# Substitutions in a minibinder against endoribonuclease YbeY

The target is endoribonuclease YbeY from Gammaproteobacteria.

Target sequence: MKKKIDVIRDENINYHEDQFFIDVISYVMNYLSIKNYEIQVVLVNKDDSAYYNGQYRNKYGPTNVLSFDDYKCGQIILCVPIIEFEAVNKQIGIDKYWAFILIHGTLHLCGFDHEYEEDALKMEQIEDQLLDEYFK

Starting binder sequence: LSELERLAISITGAITVRDLETGEESVVVRLFFGLIPLKEPEKLPEKVEELRKKLEKEREKLEEELGDMIVITKVEITVRLLRFVGN

A model of the two together, with the target as the first chain:
């Protein structure tokens, strides 16, 4: 069975090469030993992100990432301008912050969450470890 | 947990276009979401058809915008039933 990671974006969204997203997600999947799982990465603008966030979650405005899954397939929806804004606001390098968001969204597909403090601390520890190791 | 009580219907259209002068291809993406309550599965066919029609309208608009030297060579449509798992 093949792992397949597709990056889908309108031609107007030019941030980075598709391989960047594929490499980070593959790294997380390999770390977790996840096999036979397809991931679709969708890069969207603010208007589309706000539409999805409002339609699905009944929340106002865009959000940086939304993860959806159906057991063997995952979809990660990423709002490019929000992620860029957050990287600047947090004074984090853009590639490092993108990698963090990709790790975060992929961990959600793999069953991690952060609703309770104990779960959030475990997820943060894994995110920090993966992010640090990826950029060594 | 109202996010877990609704089923997302995702329709992704990957529309391949070709420049007839250069032979180069590129992909135009259109994505639509619809939601139904998890308790009302009988609404699924109507919602899927609604979203499929939105995609067909976008394809037609793209075809009008492309002119004679750029053609649509492939339309790949993926329909997925998904649940929200995190942000």
């Amino acid at each position: 069975m093949k792992k397949k990671i597709d990056v889908i974006r309108d031609e107007n969204i030019n941030y980075h090469e598709d391989q960047f997203f594929i490499d980070v997600i593959s790294y997380v999947m390999n770390y977790l030993s996840i096999k036979n799982y397809e991931i679709q990465v969708v890069l969207v603008n603010k208007d589309d992100s706000a539409y999805y966030n409002g339609q699905y979650r009944n929340k106002y405005g865009p959000t940086n990432v939304l993860s959806f899954d159906d057991y063997k397939c995952g979809q990660i929806i990423l709002c490019v301008p929000i992620i860029e804004f957050e990287a600047v606001n947090k004074q984090i390098g853009i590639d490092k912050y993108w990698a963090f968001i990709l790790i975060h969204g992929t961990l959600h597909l793999c069953g991690f969450d952060h609703e309770y403090e104990e779960d959030a601390l475990k997820m943060e520890q894994i995110e920090d470890q993966l992010l640090d190791e990826y950029f060594k | 947990l109202s996010e877990l009580e609704r089923l997302a219907i995702s329709i992704t259209g990957a529309i391949t276009v070709r420049d007839l002068e250069t032979g180069e291809e590129s992909v135009v993406v259109r994505l639509f979401f619809g939601l139904i309550p998890l308790k009302e599965p009988e609404k699924l066919p109507e919602k899927v058809e609604e979203l499929r029609k939105k995609l067909e309208k976008e394809r037609e608009k793209l075809e009008e915008e492309l002119g004679d030297m750029i053609v649509i060579t492939k339309v790949e449509i993926t329909v997925r039933l998904l649940r929200f798992v995190g942000n």

Nothing here was measured; all structures and outcomes are computed predictions.

## The binder's second and third strands

The first design carries Val29→Asn in the binder's second strand, and the predicted call is no difference. The model cannot place the binder reliably with either the hydrophobic valine or the polar amide, so there are no contacts to compare. The starting sequence remains the incumbent, the best design so far.

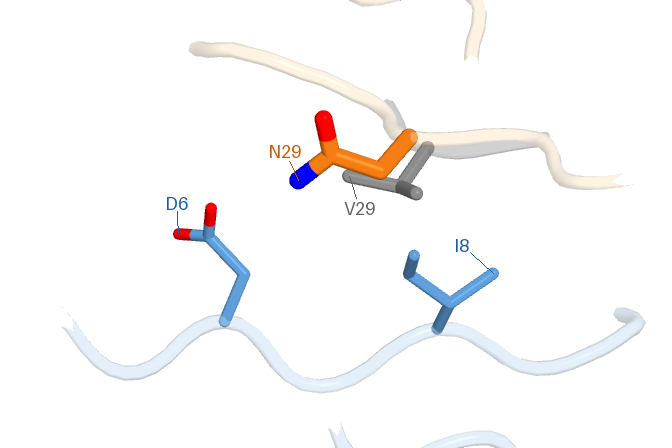
Val29→Asn near target Asp6 and Ile8, with the old binder laid onto the new pose, the old side chain gray, the new one orange and target residues blue. These views use one predicted model apiece and draw its polar contacts as dashes; the discussion ignores those that don't recur across predictions.

The model suggests that Val29→Thr leaves affinity for the target about where it was. Threonine keeps the branched shape of valine and adds a hydroxyl, but the binder's placement stays uncertain and the substitution is dropped.

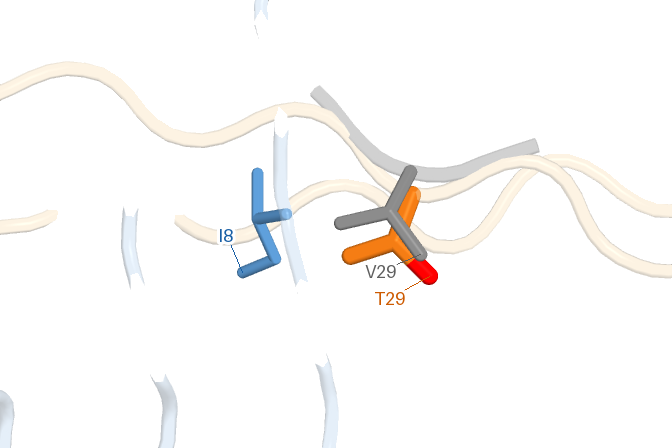
Val29→Thr near target Ile8, with the old binder superimposed on the new pose.

Our model suggests that Leu35→Lys, further along the same strand, hinders recognition of the target. A charge may be unwelcome at this hydrophobic position, although neither design is docked reliably enough to show why. Leu35 stays.

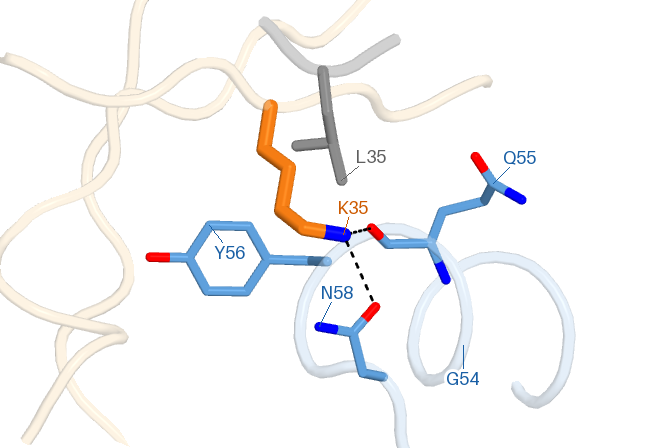
Leu35→Lys with target Gly54, Gln55, Tyr56 and Asn58.

In the Arg80→Phe variant, the binder's predicted hold on the target is far stronger. A well-defined complex appears, with the new ring in the third strand resting against target Cys73. Nonpolar packing may help settle the strand, but the uncertain starting pose hides what the arginine was doing. This design becomes the incumbent.

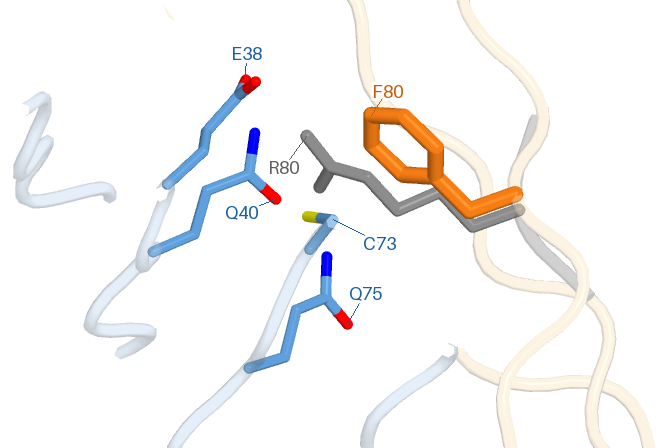
Arg80→Phe with target Glu38, Gln40, Cys73 and Gln75.

## The binder's helix and the surface around target Tyr56

For Leu66→Glu in the binder's helix, the computed binding verdict is neutral. Neither side chain keeps contact with the target. Elsewhere, the salt bridge from binder Lys61 to target Glu11 disappears at no evident cost, which suggests that it contributes little. The incumbent stands.

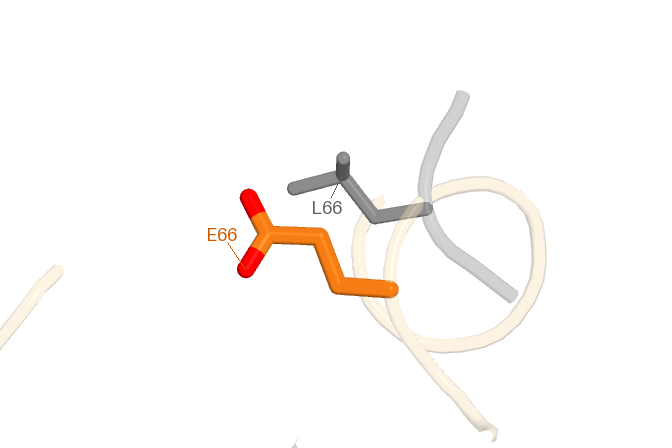
Leu66→Glu, with no target residue close enough to draw.

Pro37→Val, in the second strand, draws a predicted call of worse. Proline lies against target Tyr51 and Gln55, whereas valine meets Gln55 and Tyr56. Binder Leu35 also parts from target Ile77, and the Lys61 salt bridge opens. The rigid proline ring may hold this stretch in a shape that suits the target, and it is retained.

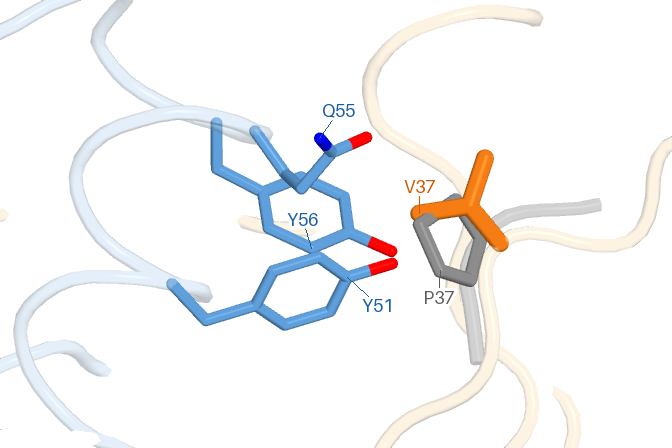
Pro37→Val with target Tyr51, Gln55 and Tyr56.

The model suggests that Leu1→Asp/Leu7→Glu/Lys43→Met/Leu81→Val leaves affinity lower than before. At the binder's N-terminus, Asp1 loses the packing that leucine made against target Tyr56. In the first strand, Glu7 only grazes that tyrosine, where the Leu7 backbone formed a hydrogen bond. Met43 in the helix gives up the lysine's hydrogen bond to target Tyr51, while position 81 in the third strand stays marginally in touch with target Asp70.

Binder Glu5 gains packing against target Tyr56, but binder Phe32, Leu35 and Pro37 separate from target Val44, Ile77 and Tyr51, respectively. Poorer coverage of this aromatic and aliphatic surface is a plausible cause, though no single substitution can be blamed. None is kept.

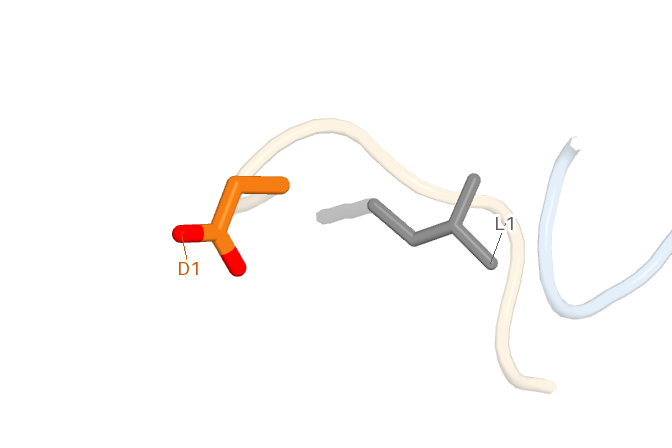
Leu1→Asp, with the old binder laid onto the new pose and no target residue near enough to draw.

Our model suggests that Ser26→Arg/Pro41→Ala/Glu58→Ala/Phe80→Arg enhances recognition of the target. The restored Arg80 still lies against target Cys73 and adds a salt bridge to target Glu38. Ala58 removes a negative charge from the helix close to target Glu11, which may relieve repulsion. Position 26 in the second strand and position 41 in the helix make no lasting contact before or after. Binder Pro37 loses target Tyr51, and the Lys61 salt bridge is lost too.

All four substitutions pass into the new incumbent, and their contributions cannot be separated. Since the poorly placed starting binder also had Arg80, the value of that arginine appears to depend on the rest of the sequence.

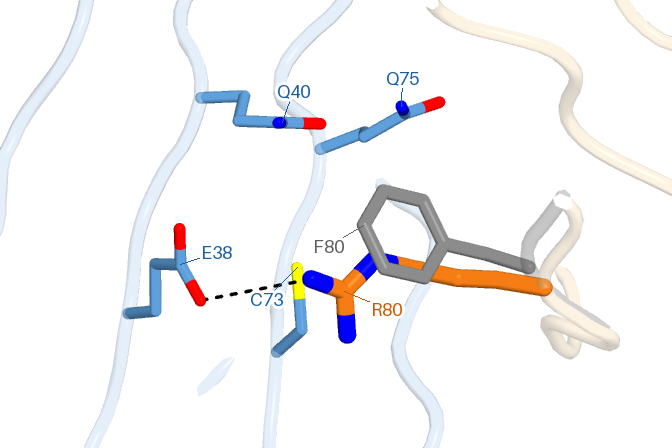
Phe80→Arg with target Glu38, Gln40, Cys73 and Gln75.

In the Arg6→Leu variant, the binder's modelled hold is essentially unchanged. Either loop residue only brushes target Tyr56, so the added hydrophobicity seems to find little to cover. Binder Phe32 loses its contact with target Ile77 without a clear penalty. Arg6 stays.

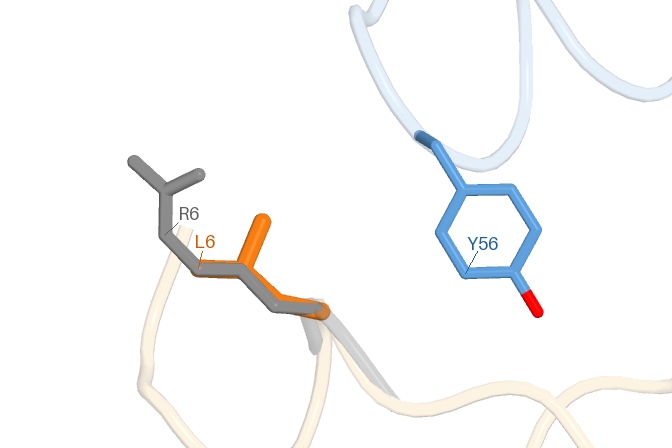
Arg6→Leu beside target Tyr56.

## The binder's first and third strands

For Arg80→Asp, the predicted binding verdict is unfavorable. The short acidic side chain loses both the salt bridge to target Glu38 and the packing against Cys73, and it brings a like charge close to target Asp70. This acidic neighborhood probably accommodates arginine or uncharged phenylalanine more readily than another carboxylate. Arg80 is retained.

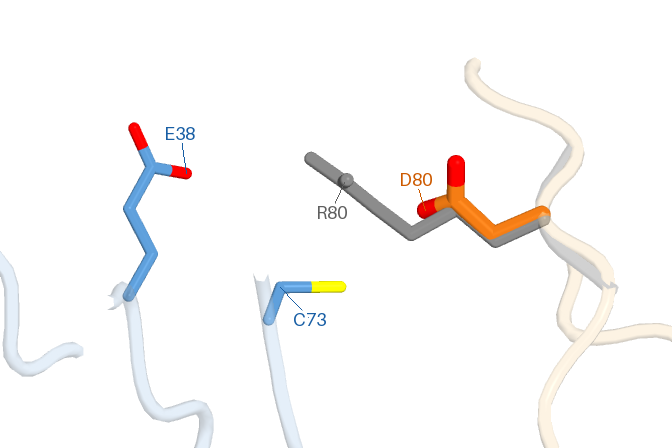
Arg80→Asp with target Glu38 and Cys73.

Leu7→Ile receives a computed call of no difference. The backbone hydrogen bond to target Tyr56 gives way to a glancing contact, and the incumbent stands. That bond thus seems dispensable, so its loss alone is unlikely to explain the earlier decline in the design containing Glu7.

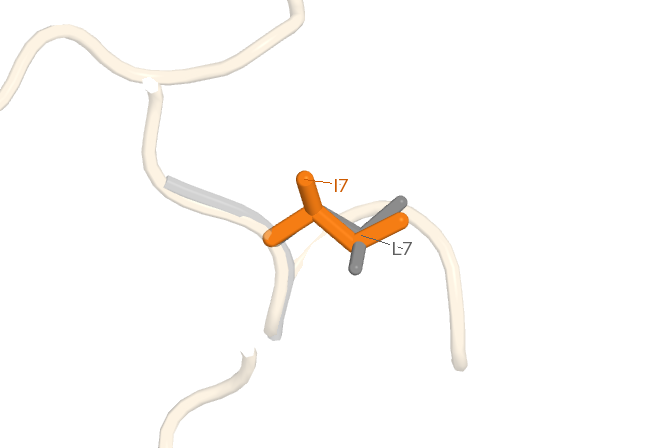
Leu7→Ile, with no target residue within drawing range.

The model suggests that Leu82→Gln, in the third strand, lowers affinity for the target. Both side chains sit against target Phe68, Asp69, Asp70 and Gln75, and glutamine even adds a hydrogen bond to the backbone of target Cys73. The new bond may not repay the cost of removing a polar amide from water and placing it beside an aromatic ring. Leu82 stays.

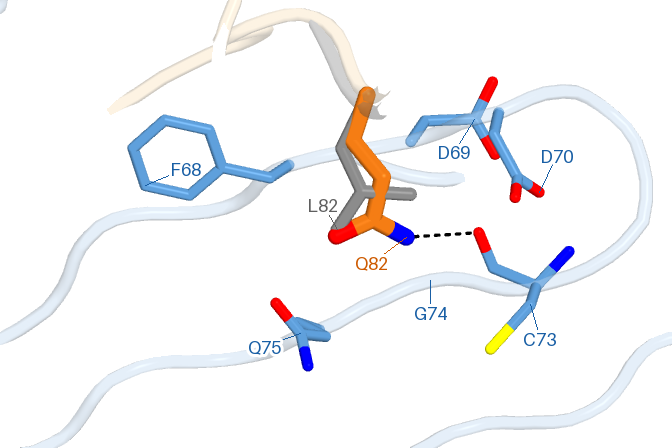
Leu82→Gln with target Phe68, Asp69, Asp70, Cys73, Gly74 and Gln75.

## The hydrophobic patch and the binder's C-terminus

Our model suggests that Thr12→Gln/Leu35→Tyr/Arg80→Ile/Gly86→Tyr severely hinders recognition. The binder can no longer be placed reliably, so only the old contacts offer clues. Thr12, in the first strand, lightly touches target Ile8, Gln40 and Gln75. Binder Leu35 nestles among target Tyr52, Phe68 and Ile77, with a backbone hydrogen bond to Tyr52, and binder Gly86 pairs its backbone with that of target Ser67.

Bulky tyrosines could crowd positions 35 and 86, and Ile80 cannot form the salt bridge to target Glu38. The design does not distinguish these possibilities, and it is discarded.

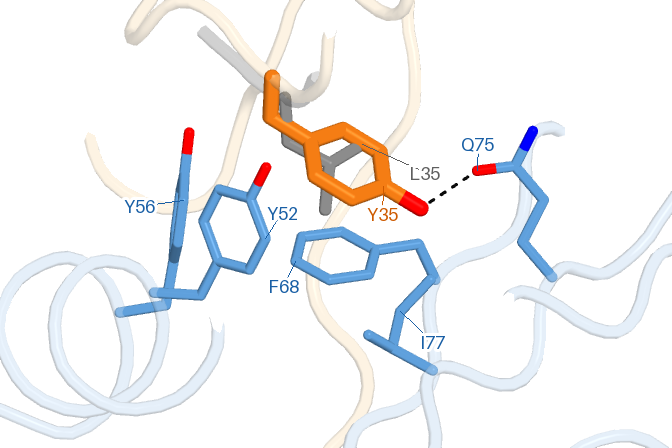
Leu35→Tyr with target Tyr52, Tyr56, Phe68, Gln75 and Ile77.

In the Arg30→Lys/Phe32→Leu/Lys39→Ser/Leu82→Met variant, the expected hold on the target is weaker. In the second strand, Lys30 still touches target Asp6 and gains a hydrogen bond to the target's Val7 backbone, but it lacks arginine's salt bridge to Asp6 and packing against Ile8. Binder Phe32 spans target Ile8, Val42, Val44, Tyr52 and Ile77, whereas the smaller leucine reaches only Val42.

Loop residue 39 loses a faint contact with target Gln55, and Met82 exchanges target Asp70 for Gly74. Backbone hydrogen bonds also shift: binder Leu35 and Ile36 now engage target Tyr56, while Leu7 releases it and Leu35 releases target Tyr52. Reduced hydrophobic coverage and the missing salt bridge are likely contributors, though neither is tested alone. The incumbent is unchanged.

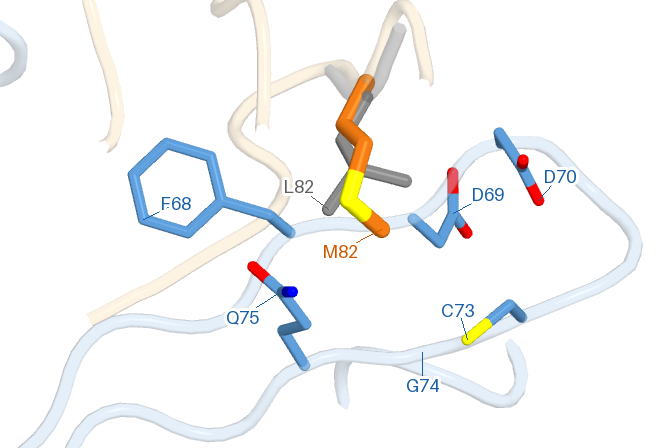
Leu82→Met with target Phe68, Asp69, Asp70, Cys73, Gly74 and Gln75.

For Asn87→Gln at the binder's C-terminus, the modelled verdict is neutral. Asparagine forms hydrogen bonds with target Arg57, Thr63 and the Val65 backbone. The longer glutamine bonds to target Thr63 and Asn64 and reaches target Leu66. Both lie against Arg57 and use their backbone to bond with target His104, His108 and His114, which may explain why either amide serves. Asn87 stays.

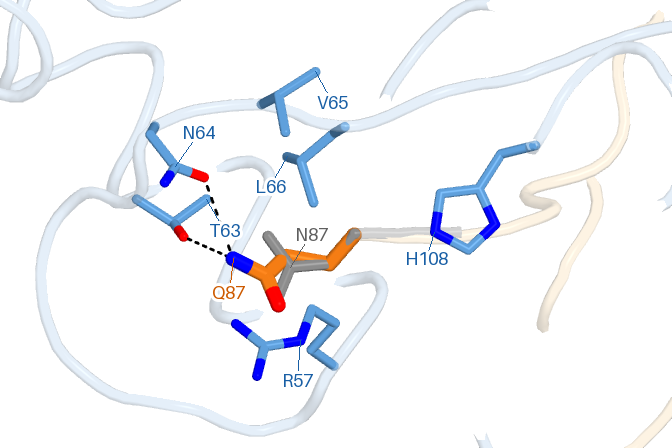
Asn87→Gln with target Arg57, Thr63, Asn64, Val65, Leu66 and His108.

For Phe32→Ile/Leu35→Ala/Pro37→Leu/Arg83→Asn, the predicted call is far worse, and no dependable pose remains. In the incumbent, Phe32 and Leu35 cover the hydrophobic patch around target Tyr52 and Ile77, and Pro37 meets target Gln55. Arg83, in the third strand, pairs backbones with target Asp69 and forms a hydrogen bond to target Tyr71. Shrinking residues 32 and 35 together plausibly leaves the patch underfilled, although the other substitutions may share responsibility. All are dropped.

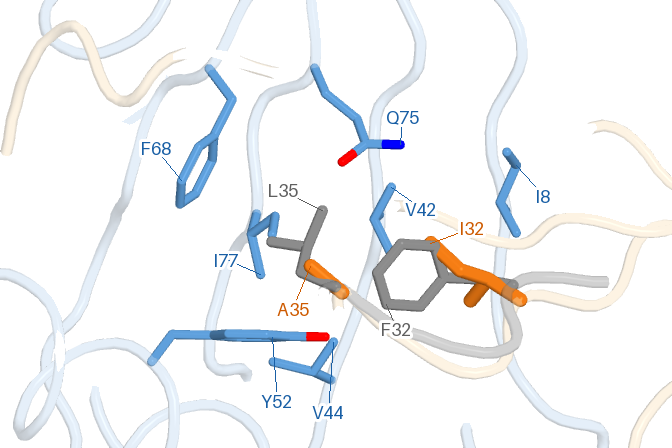
Phe32→Ile/Leu35→Ala with target Ile8, Val42, Val44, Tyr52, Phe68, Gln75 and Ile77.

## The periphery of the interface

The model suggests that Phe33→Gly, in the second strand, leaves affinity higher than before. Neither residue makes a persistent target contact. Elsewhere, binder Thr12 settles against target Ile8 and Pro37 regains target Tyr51, while Phe32 loses target Ile77. Removing the ring may let the sheet adjust, but the contacts offer no direct explanation. This design becomes the incumbent.

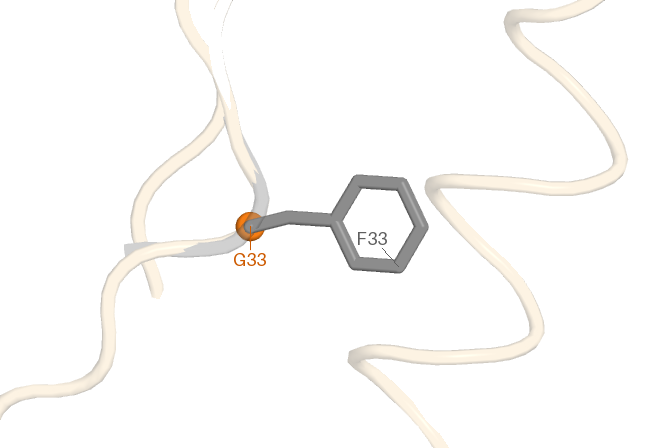
Phe33→Gly, with no target residue close enough to show.

Our model suggests that Met69→Lys does not appreciably affect recognition. This helix position has no stable contact with the target in either form, so the added charge presumably has no partner there. Met69 stays.

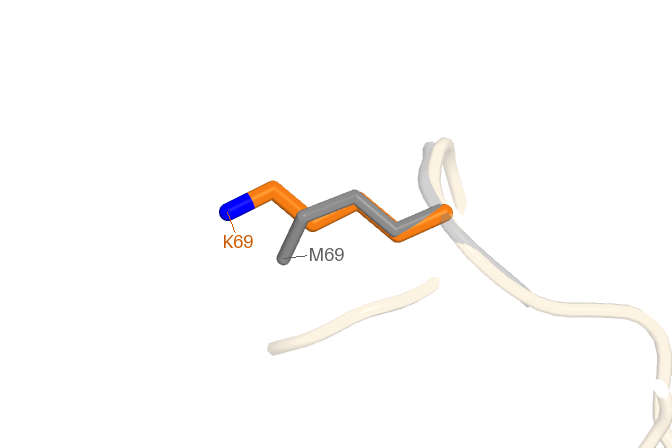
Met69→Lys, with no target residue near enough to draw.

In the Lys54→Arg variant, the binder's predicted hold is about the same. The lysine has no regular partner on the target, whereas arginine reaches from the helix to form a salt bridge with target Asp10. Binder Val85 also gains packing against target Asp69. The ion pair may add little because water competes for both charges, and the substitution is not adopted.

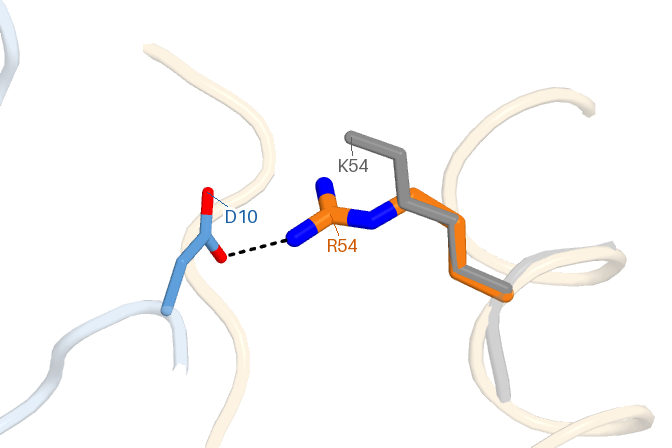
Lys54→Arg with target Asp10.

## The complete interface

The best design overall is the incumbent established by Phe33→Gly: LSELERLAISITGAITVRDLETGEERVVVRLFGGLIPLKEAEKLPEKVEELRKKLEKAREKLEEELGDMIVITKVEITVRLLRFVGN

It carries Ser26→Arg/Phe33→Gly/Pro41→Ala/Glu58→Ala relative to the start, has a confidently modelled interface and is predicted to bind far better. None of the new residues holds a steady contact with the target, so they probably act indirectly, through the binder's shape or charge.

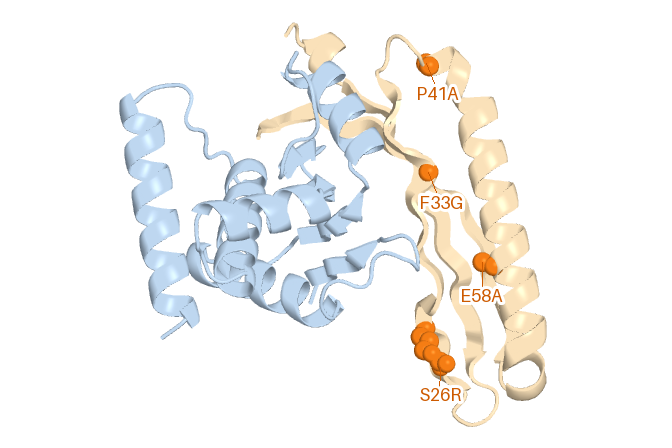
The final complex, with the target pale blue, the binder pale orange and side chains that differ from the start shown as orange spheres.

The predictions favor a binder whose third strand pairs with the target's backbone, through Arg83 to target Asp69 and through Val85 and Gly86 to target Ser67. Hydrophobic Leu82, Phe84 and Val85 gather around target Phe68, and leucine is preferred to glutamine at position 82. At position 87, either asparagine or glutamine serves, with its backbone reaching target His104, His108 and His114.

On the second strand, the favored designs keep aromatic Phe32 over target Val42, Val44 and Tyr52, aliphatic Leu35 against target Tyr52, Phe68 and Ile77, and Pro37 beside target Tyr51 and Gln55. Binder Leu1 and Ala8 add nonpolar cover for target Tyr56. Arg30 and Arg80 complement target Asp6 and Glu38, respectively, whereas salt bridges from the helix appear optional.

The predictions disfavor aspartate at binder position 80, lysine at 35 and valine at 37. Evidence from combined substitutions also cautions, less specifically, against smaller residues at 32 and 35, tyrosines at 35 and 86, and acidic residues at 1, 7 and 58. Overall, they favor preserving hydrophobic coverage and backbone pairing over adding isolated polar contacts.